# Reading a minibinder interface: COX assembly mitochondrial protein

The target, COX assembly mitochondrial protein from Agamidae: MEAKKGEECQESAERKVRKMEWNTLVVDMMKETAMKLCSEQKKAFNDCCKENGILMTFSCRKESQALKSCINGYYNDPEFVKEHETKYLMKKSQEQKPKN

The starting design, an 82-residue minibinder: SEEEGAEEIVDRLKKAGYTTQAERFAYRFRKAIRSGNSKEAKRLILDAAAAVIEVARKGDPDDDFLVELRLDLQDLVELAEQ

Folding the sequences together gives this model.
């Protein structure tokens, strides 16, 4: 609610992200950032997959659960979510050659 | 659901340029699920895992796209075990 207080009018209008955009585009942006923040868990999972080949579908579940838990921790952080909704709306406006 | 998980894998494989392989997997997996053939469904998931590993060997195995694909495969295997 108070994130970016100085832009309350702009932020209020930009918080209306369509459900389909949120479920597709905003989530993709959050996944990208969360993967970077969870790089240690990602490396552990990737190393396990390299070592186990096709058996990773059964044997790397500890590593995959650690990675998922790290990523879901960010998804459950309302400030992280709001930051990415705002970034998406601002980025989309700039990409459409803003109507000055 | 198992069909939703398979659709994610198919979409990712198509995006990587493996459209024929993805559509073949999707067709066979849907058929196996709808007929209740869990043995065939699991076999198809393992075949898909082998394909994903081959894609990772050709590209950057740390690519987030490939990481997500492997996570999706694990989720699908877990669902098929239920």
């Amino acid at each position: 609610m108070e994130a970016k207080k100085g832009e309350e009018c702009q932020e209020s209008a930009e918080r209306k992200v369509r459900k389909m955009e949120w479920n597709t585009l905003v989530v993709d942006m959050m996944k990208e950032t969360a993967m970077k923040l969870c790089s240690e868990q990602k490396k552990a999972f990737n190393d396990c997959c390299k070592e186990n080949g096709i058996l990773m579908t059964f044997s790397c579940r500890k590593e995959s659960q650690a990675l998922k838990s790290c990523i879901n921790g960010y998804y459950n952080d309302p400030e992280f979510v709001k930051e990415h909704e705002t970034k998406y709306l601002m980025k989309k406006s700039q990409e459409q050659k803003p109507k000055n | 659901s198992e069909e939703e998980g398979a659709e994610e894998i198919v979409d990712r494989l198509k995006k990587a340029g493996y459209t024929t392989q993805a559509e073949r997997f999707a067709y066979r997996f849907r058929k196996a699920i709808r007929s209740g053939n869990s043995k065939e469904a699991k076999r198809l998931i393992l075949d898909a895992a082998a394909a994903v590993i081959e894609v990772a060997r050709k590209g950057d195995p740390d690519d987030d796209f490939l990481v997500e694909l492997r996570l999706d495969l694990q989720d699908l295997v877990e669902l098929a075990e239920q």

The target site is mostly helical. Its Phe45, Cys49, Met56, Thr57, Phe58 and Cys60 offer a largely nonpolar surface, with Gly53 and Ile54 in an adjoining loop. Polar groups come from Asn46, Ser64 and the basic Lys31, Lys42, Arg61 and Lys68. The binder approaches mainly with helices 3 and 4.

Every structure and outcome here is a computer prediction, not a measurement. Each step modifies the template, meaning the best design so far.

## Step 1. Positions 46, 53 and 70

The binder receives phenylalanine in place of Leu46, threonine in place of Ile53 and aspartate in place of Arg70. On the target, the leucine touches Phe58 and the isoleucine Gly53 and Ile54, while the arginine lies along Phe45, Cys49 and Met56 and hydrogen-bonds to Asn46.

Under these substitutions, predicted affinity falls sharply. No reliable binding arrangement emerges, so the cause cannot be traced, and the starting design remains the template.

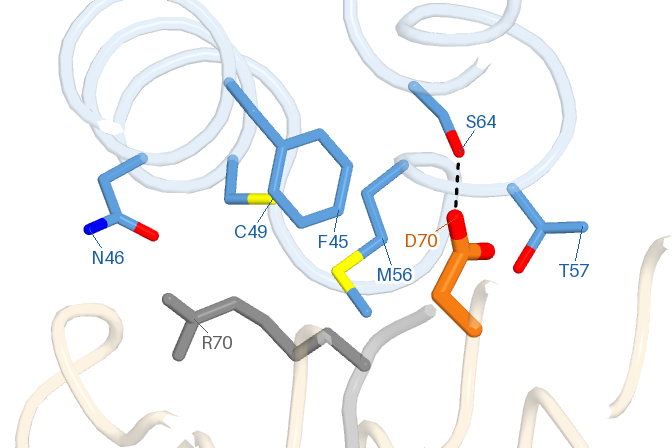
Aspartate in place of Arg70, with the old side chain gray, the new one orange, and target residues including Phe45, Asn46 and Cys49 blue. Dashes in these pictures mark polar contacts in a single prediction; the text goes by what most predictions agree on, which may be fewer bonds.

## Step 2. Positions 49, 62 and 68

Next come glutamate in place of Ala49, threonine in place of Asp62 and alanine in place of Glu68. The original residues respectively graze target Ile54 and Thr57, hydrogen-bond to target Asn46 and rest against target Met35.

The predicted effect on binding is detrimental, and the template stands. The binder's placement is again uncertain, though a charge beside nonpolar Ile54 could be costly.

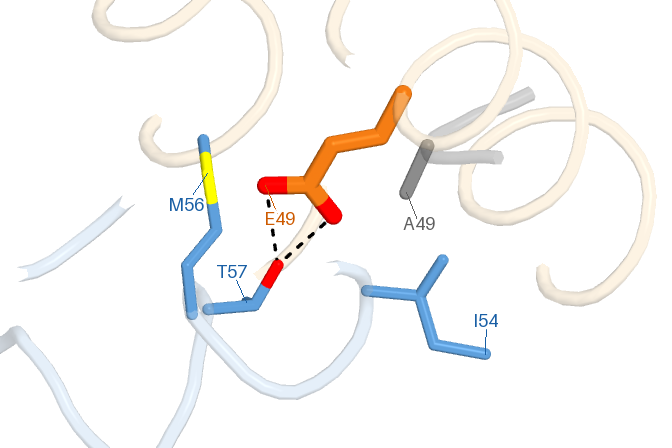
Glutamate in place of Ala49, with target Ile54, Met56 and Thr57.

## Step 3. Position 78

Helix 4 takes aspartate in place of Glu78, which lies against target Arg61.

One would expect this variant to bind about as tightly as the template, which is retained. Asp78 forms a salt bridge with Arg61 while binder Glu81 loses its own, so one ion pair may simply replace another.

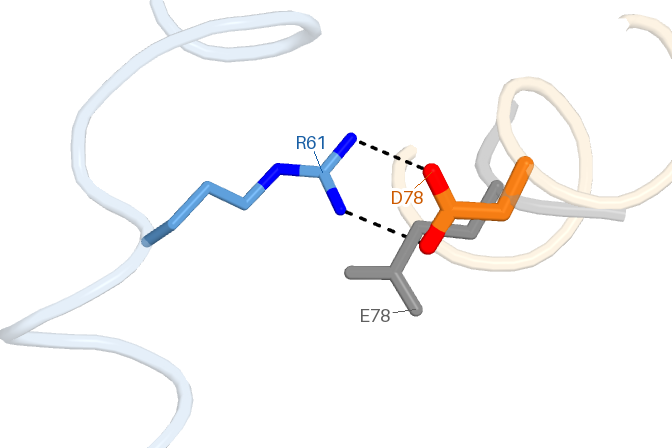
Aspartate in place of Glu78, with target Arg61.

## Step 4. Positions 50, 62 and 77

This step combines tyrosine in place of Ala50, threonine in place of Asp62 and leucine in place of Val77. On the target, the alanine brushes Ile54, the aspartate hydrogen-bonds to Asn46, and the valine meets Thr57 and Phe58.

When these are applied, binding is predicted to weaken, so the template stays. Tyr50 leans on Ile54 and Leu77 keeps the valine's partners, but Thr62 has no stable contact. The lost hydrogen bond or the tyrosine's bulk may be responsible.

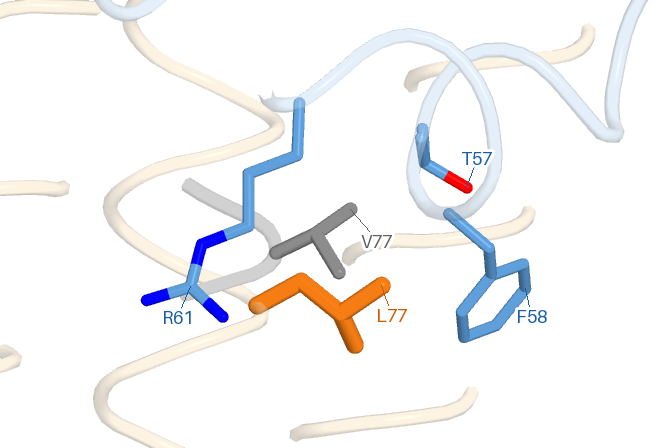
Leucine in place of Val77, with target Thr57, Phe58 and Arg61.

## Step 5. Position 77

Now leucine in place of Val77 is tested alone, at the contact with target Thr57 and Phe58.

Due to this substitution, the modelled interaction is reinforced, and the variant becomes the template. The partners are unchanged, but the longer side chain probably fits them more closely. The loss in step 4 therefore points to the other substitutions.

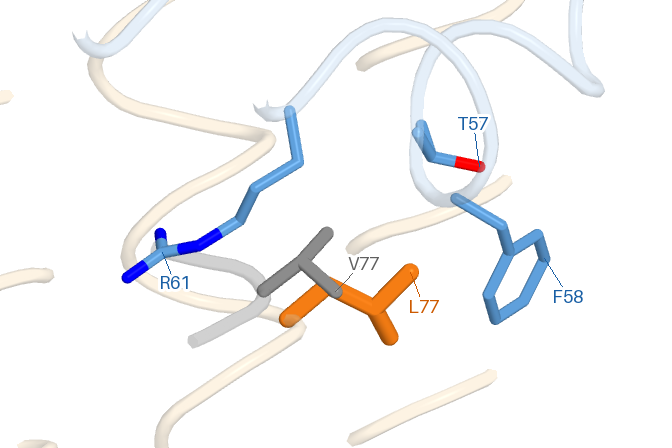
Leucine in place of Val77 on its own, with target Thr57, Phe58 and Arg61.

## Step 6. Positions 62, 64 and 74

The substitutions are tyrosine in place of Asp62, tryptophan in place of Asp64 and tyrosine in place of Gln74. Asp62 hydrogen-bonds to target Asn46, and Asp64 touches target Met35 and pairs with Lys42. Gln74 contacts target Thr57 and Arg61 and hydrogen-bonds to Ser64 and the Met56 backbone.

Under this combination, computed affinity drops steeply, and the template is kept. With no dependable model of the complex, we can only suspect that so many large rings crowd the interface.

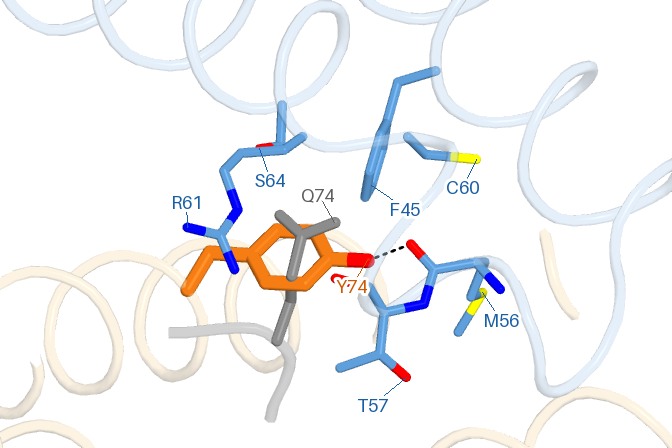
Tyrosine in place of Gln74, with target residues including Met56, Thr57 and Ser64.

## Step 7. Position 53

Helix 3 takes valine in place of Ile53, which touches target Gly53, Ile54 and Met56.

The effect on predicted binding is essentially neutral, leaving the template unchanged. Val53 no longer reaches Ile54, but binder Ala50 now does, and such shifts may offset the smaller side chain.

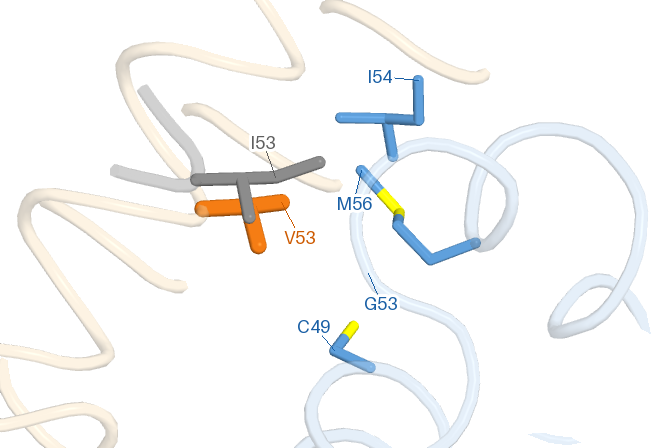
Valine in place of Ile53, with target Cys49, Gly53, Ile54 and Met56.

## Step 8. Positions 67 and 74

Here we have threonine in place of Val67 and phenylalanine in place of Gln74. The valine rests on target Lys42 and Phe45. The glutamine contacts target Thr57 and Arg61, with hydrogen bonds to Ser64 and the Met56 backbone.

One would expect this variant to bind far more tightly than the template, which it replaces. Phe74 nestles among target Phe45, Cys49, Met56, Thr57, Cys60 and Ser64. Thr67 touches target Met35 and Lys42 and hydrogen-bonds to Asn46, as binder Asp62 lets go of it. Burying a ring in a largely nonpolar pocket plausibly outweighs the glutamine's hydrogen bonds, although the two substitutions share the credit.

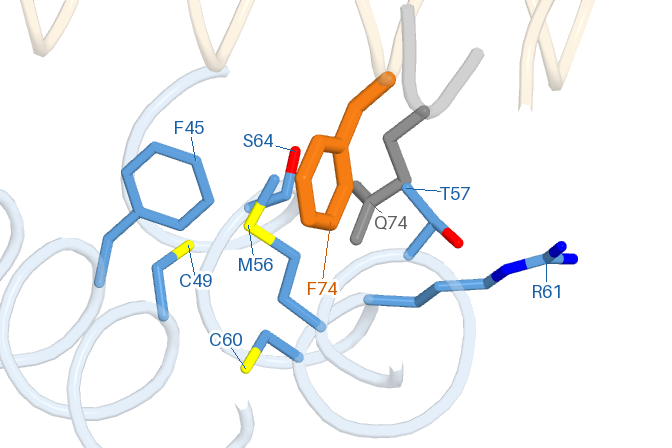
Phenylalanine in place of Gln74, with target residues including Phe45, Cys49, Met56 and Cys60.

## Step 9. Positions 46, 61 and 64

The binder receives proline in place of Leu46, valine in place of Pro61 and asparagine in place of Asp64. The leucine touches target Phe58, the loop proline has no lasting contact, and the aspartate meets target Met35 and forms a salt bridge with Lys42.

When these are applied, binding is predicted to strengthen, giving a new template. Pro46 sits against target Ile54, Val61 makes no stable contact, and Asn64 keeps Met35 while hydrogen-bonding to Lys42. Binder Ile45 and Ala49 also settle onto target Thr57 and Ile54, so helix 3 may be better seated. No single substitution can be credited.

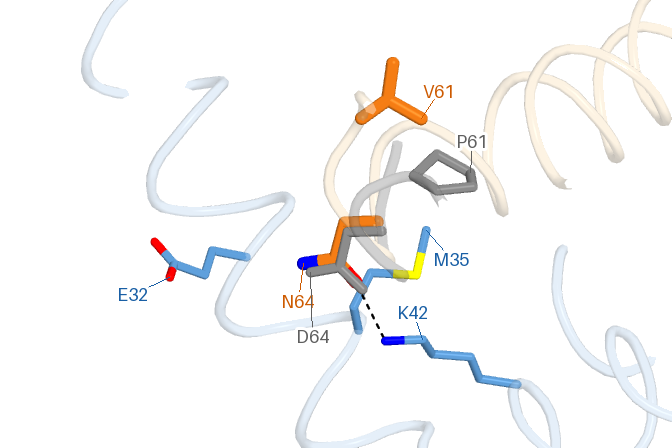
Asparagine in place of Asp64 and valine in place of Pro61, with target Glu32, Met35 and Lys42.

## Step 10. Position 77

Consider lysine in place of Leu77, which now touches target Thr57, Phe58 and Arg61.

The modelled interaction is largely undisturbed by this substitution, and the template keeps leucine. Lys77 retains Thr57 and Phe58, suggesting that its hydrocarbon stem can do the leucine's job.

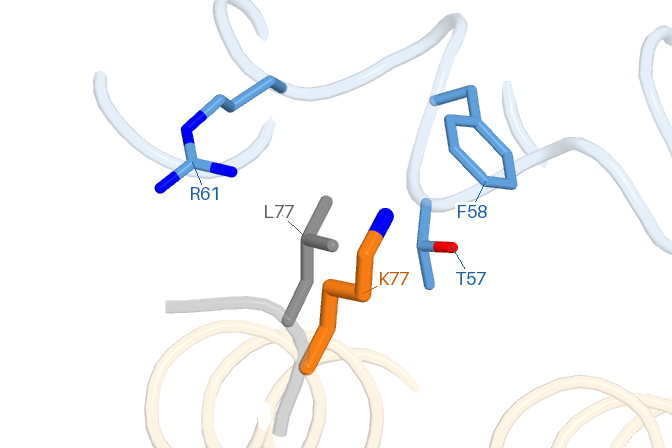
Lysine in place of Leu77, with target Thr57, Phe58 and Arg61.

## Step 11. Positions 42 and 68

The binder takes isoleucine in place of Lys42 and proline in place of Glu68. Its lysine skims target Phe58, while its glutamate pairs with target Lys31 and touches Met35.

Under these substitutions, predicted affinity holds roughly steady, and the template stands. Ile42 rests on Phe58, while Pro68 only grazes Met35. The salt bridges to target Lys31 and, from binder Asp63, to target Lys42 disappear. Either they contribute little or the new nonpolar contact compensates.

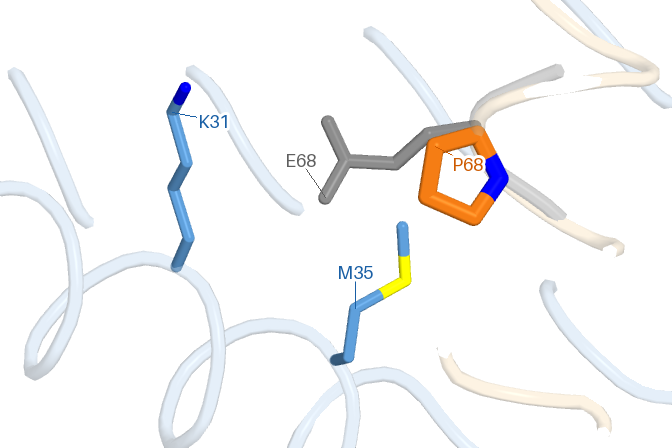
Proline in place of Glu68, with target Lys31 and Met35.

## Step 12. Positions 63, 74 and 81

This step brings glycine in place of Asp63, glutamine in place of Phe74 and isoleucine in place of Glu81. The acids pair with target Lys42 and Arg61 respectively, and the ring occupies the pocket.

The predicted effect on binding is strongly detrimental, so none is adopted. Both salt bridges vanish, and Gln74 reaches only target Thr57, Arg61 and Ser64. Leaving the pocket's nonpolar side uncovered probably matters, though the losses cannot be separated.

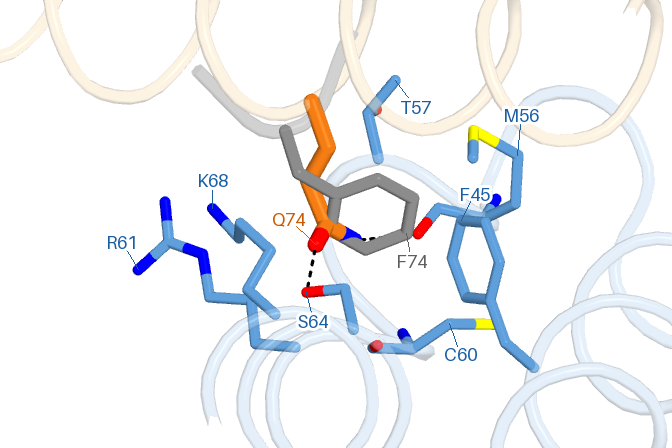
Glutamine in place of Phe74, with target residues including Phe45, Thr57, Arg61 and Ser64.

## Step 13. Positions 68 and 70

Next are glutamine in place of Glu68 and tyrosine in place of Arg70. The glutamate engages target Lys31 and Met35. The arginine lies on target Phe45 and Cys49 and hydrogen-bonds to Asn46.

One would expect this variant to bind more weakly than the template, which remains. Gln68 only brushes its partners, and Tyr70 covers target Phe45, Asn46, Cys49 and Met56 without the hydrogen bond. Since step 11 tolerates losing Glu68, suspicion leans toward position 70.

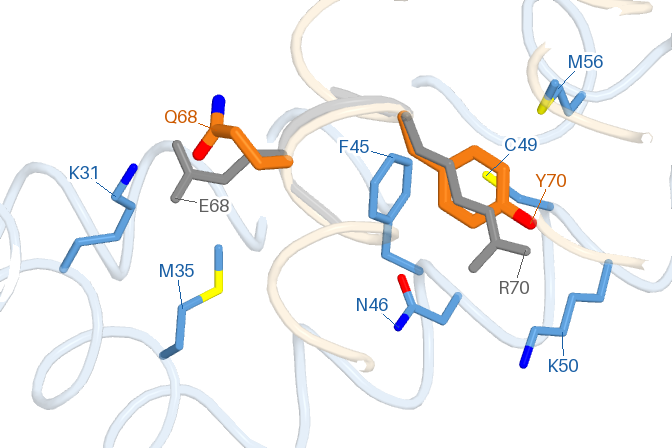
Tyrosine in place of Arg70 and glutamine in place of Glu68, with target residues including Lys31, Phe45 and Asn46.

## Step 14. Positions 70 and 74

We pair aspartate in place of Arg70 with glutamine in place of Phe74. The arginine hydrogen-bonds to target Asn46, and both original residues touch target Phe45 and Cys49.

When these are applied, modelled binding weakens greatly, and the template is retained. Asp70 lies against target Phe45, Cys49 and Met56 but lacks the bond to Asn46. Gln74 hydrogen-bonds to target Ser64 and the backbone of Met56 and Thr57. Those bonds apparently cannot make up for removing the ring and setting a carboxylate on nonpolar surface.

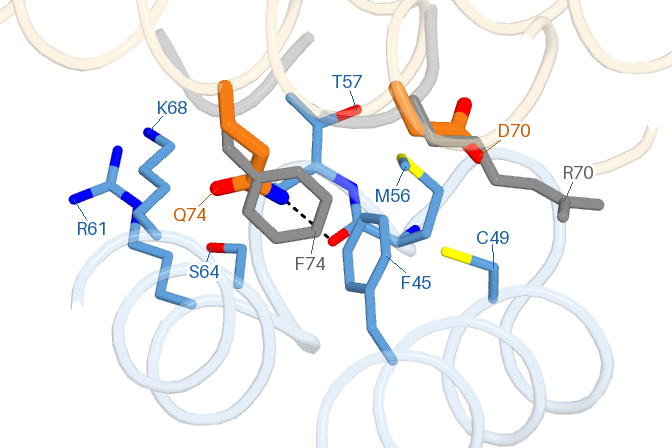
Glutamine in place of Phe74 and aspartate in place of Arg70, with target residues including Phe45, Cys49 and Met56.

## Step 15. Position 74

The sole substitution is tryptophan in place of Phe74, whose ring spans the target pocket from Phe45 and Cys49 to Arg61 and Ser64.

Due to this change, the predicted interaction is severely undermined, and phenylalanine stays. Trp74 keeps most partners but loses target Cys49, while binder Ile45, Ile53 and Leu71 each lose a contact. The larger ring probably fits poorly and displaces neighboring parts of the binder.

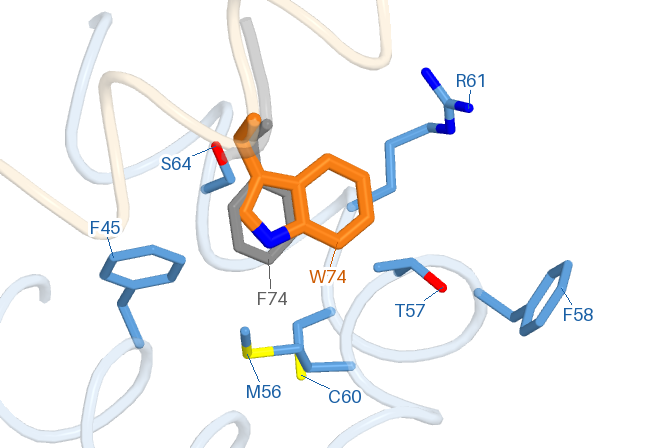
Tryptophan in place of Phe74, with target residues including Phe45, Met56, Cys60 and Ser64.

## Step 16. Positions 70 and 81

The binder receives glutamate in place of Arg70 and aspartate in place of Glu81. The arginine contacts target Phe45, Cys49 and Asn46, and Glu81 pairs with target Arg61.

Under these substitutions, computed affinity falls a long way, so the template stands. Asp81 preserves the salt bridge, whereas Glu70 stays on Phe45 and Cys49 without bonding to Asn46. The charge reversal at position 70 is the likelier cause.

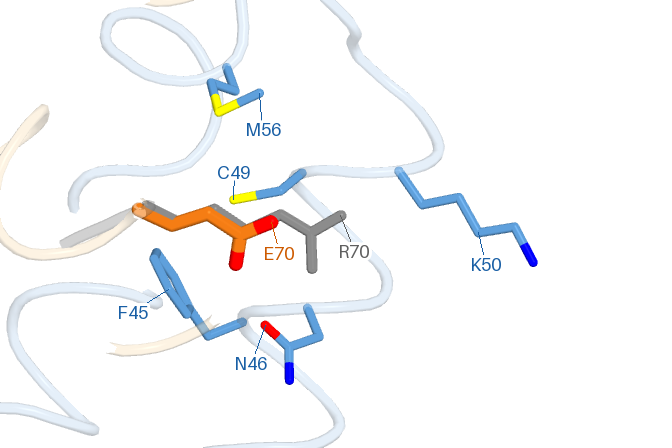
Glutamate in place of Arg70, with target residues including Phe45, Asn46 and Cys49.

## Step 17. Positions 73 and 74

Here the substitutions are phenylalanine in place of Leu73, which touches target Met56 and Thr57, and serine in place of Phe74, the pocket residue.

The effect on predicted binding is markedly detrimental, and neither is kept. Phe73 only skims Thr57, and Ser74 makes faint contact with the pocket walls. Serine is probably too small, and the neighboring ring does not take over the space.

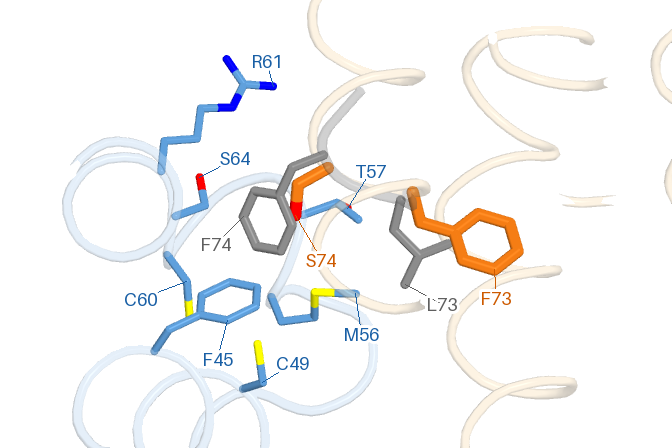
Serine in place of Phe74 and phenylalanine in place of Leu73, with target residues including Phe45, Met56 and Thr57.

## What this target asks of a binder

The best design is the template from step 9: SEEEGAEEIVDRLKKAGYTTQAERFAYRFRKAIRSGNSKEAKRLIPDAAAAVIEVARKGDVDDNFLTELRLDLFDLLELAEQ

It carries Pro46, Val61, Asn64, Thr67, Phe74 and Leu77. Its interface is confidently modelled, and it is predicted to bind far more tightly than the starting design.

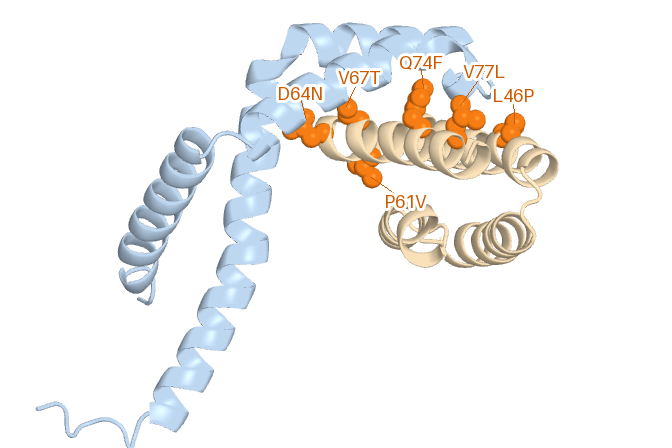
The final complex, with the target pale blue, the binder pale orange and side chains that differ from the start as orange spheres.

The predictions favor an interface centered on helix 4, with phenylalanine at binder position 74 filling the pocket around target Phe45, Cys49, Met56 and Cys60. Position 77 prefers a longer hydrocarbon stretch than valine against target Thr57 and Phe58, whether from leucine or lysine. Binder Arg70 and Thr67 suit target Asn46 as hydrogen-bond partners, though neither is tested alone.

Around this core, the favored design sets modest nonpolar side chains at binder positions 45, 46, 49 and 53 against target Ile54 and its neighbors. Its acidic residues face the target's lysines and Arg61, although some of those salt bridges appear exchangeable.

The clearest thing to avoid is tryptophan at position 74. With less certainty, because other substitutions accompany them, the predictions also disfavor glutamine, serine or tyrosine there, and an acid or tyrosine at position 70.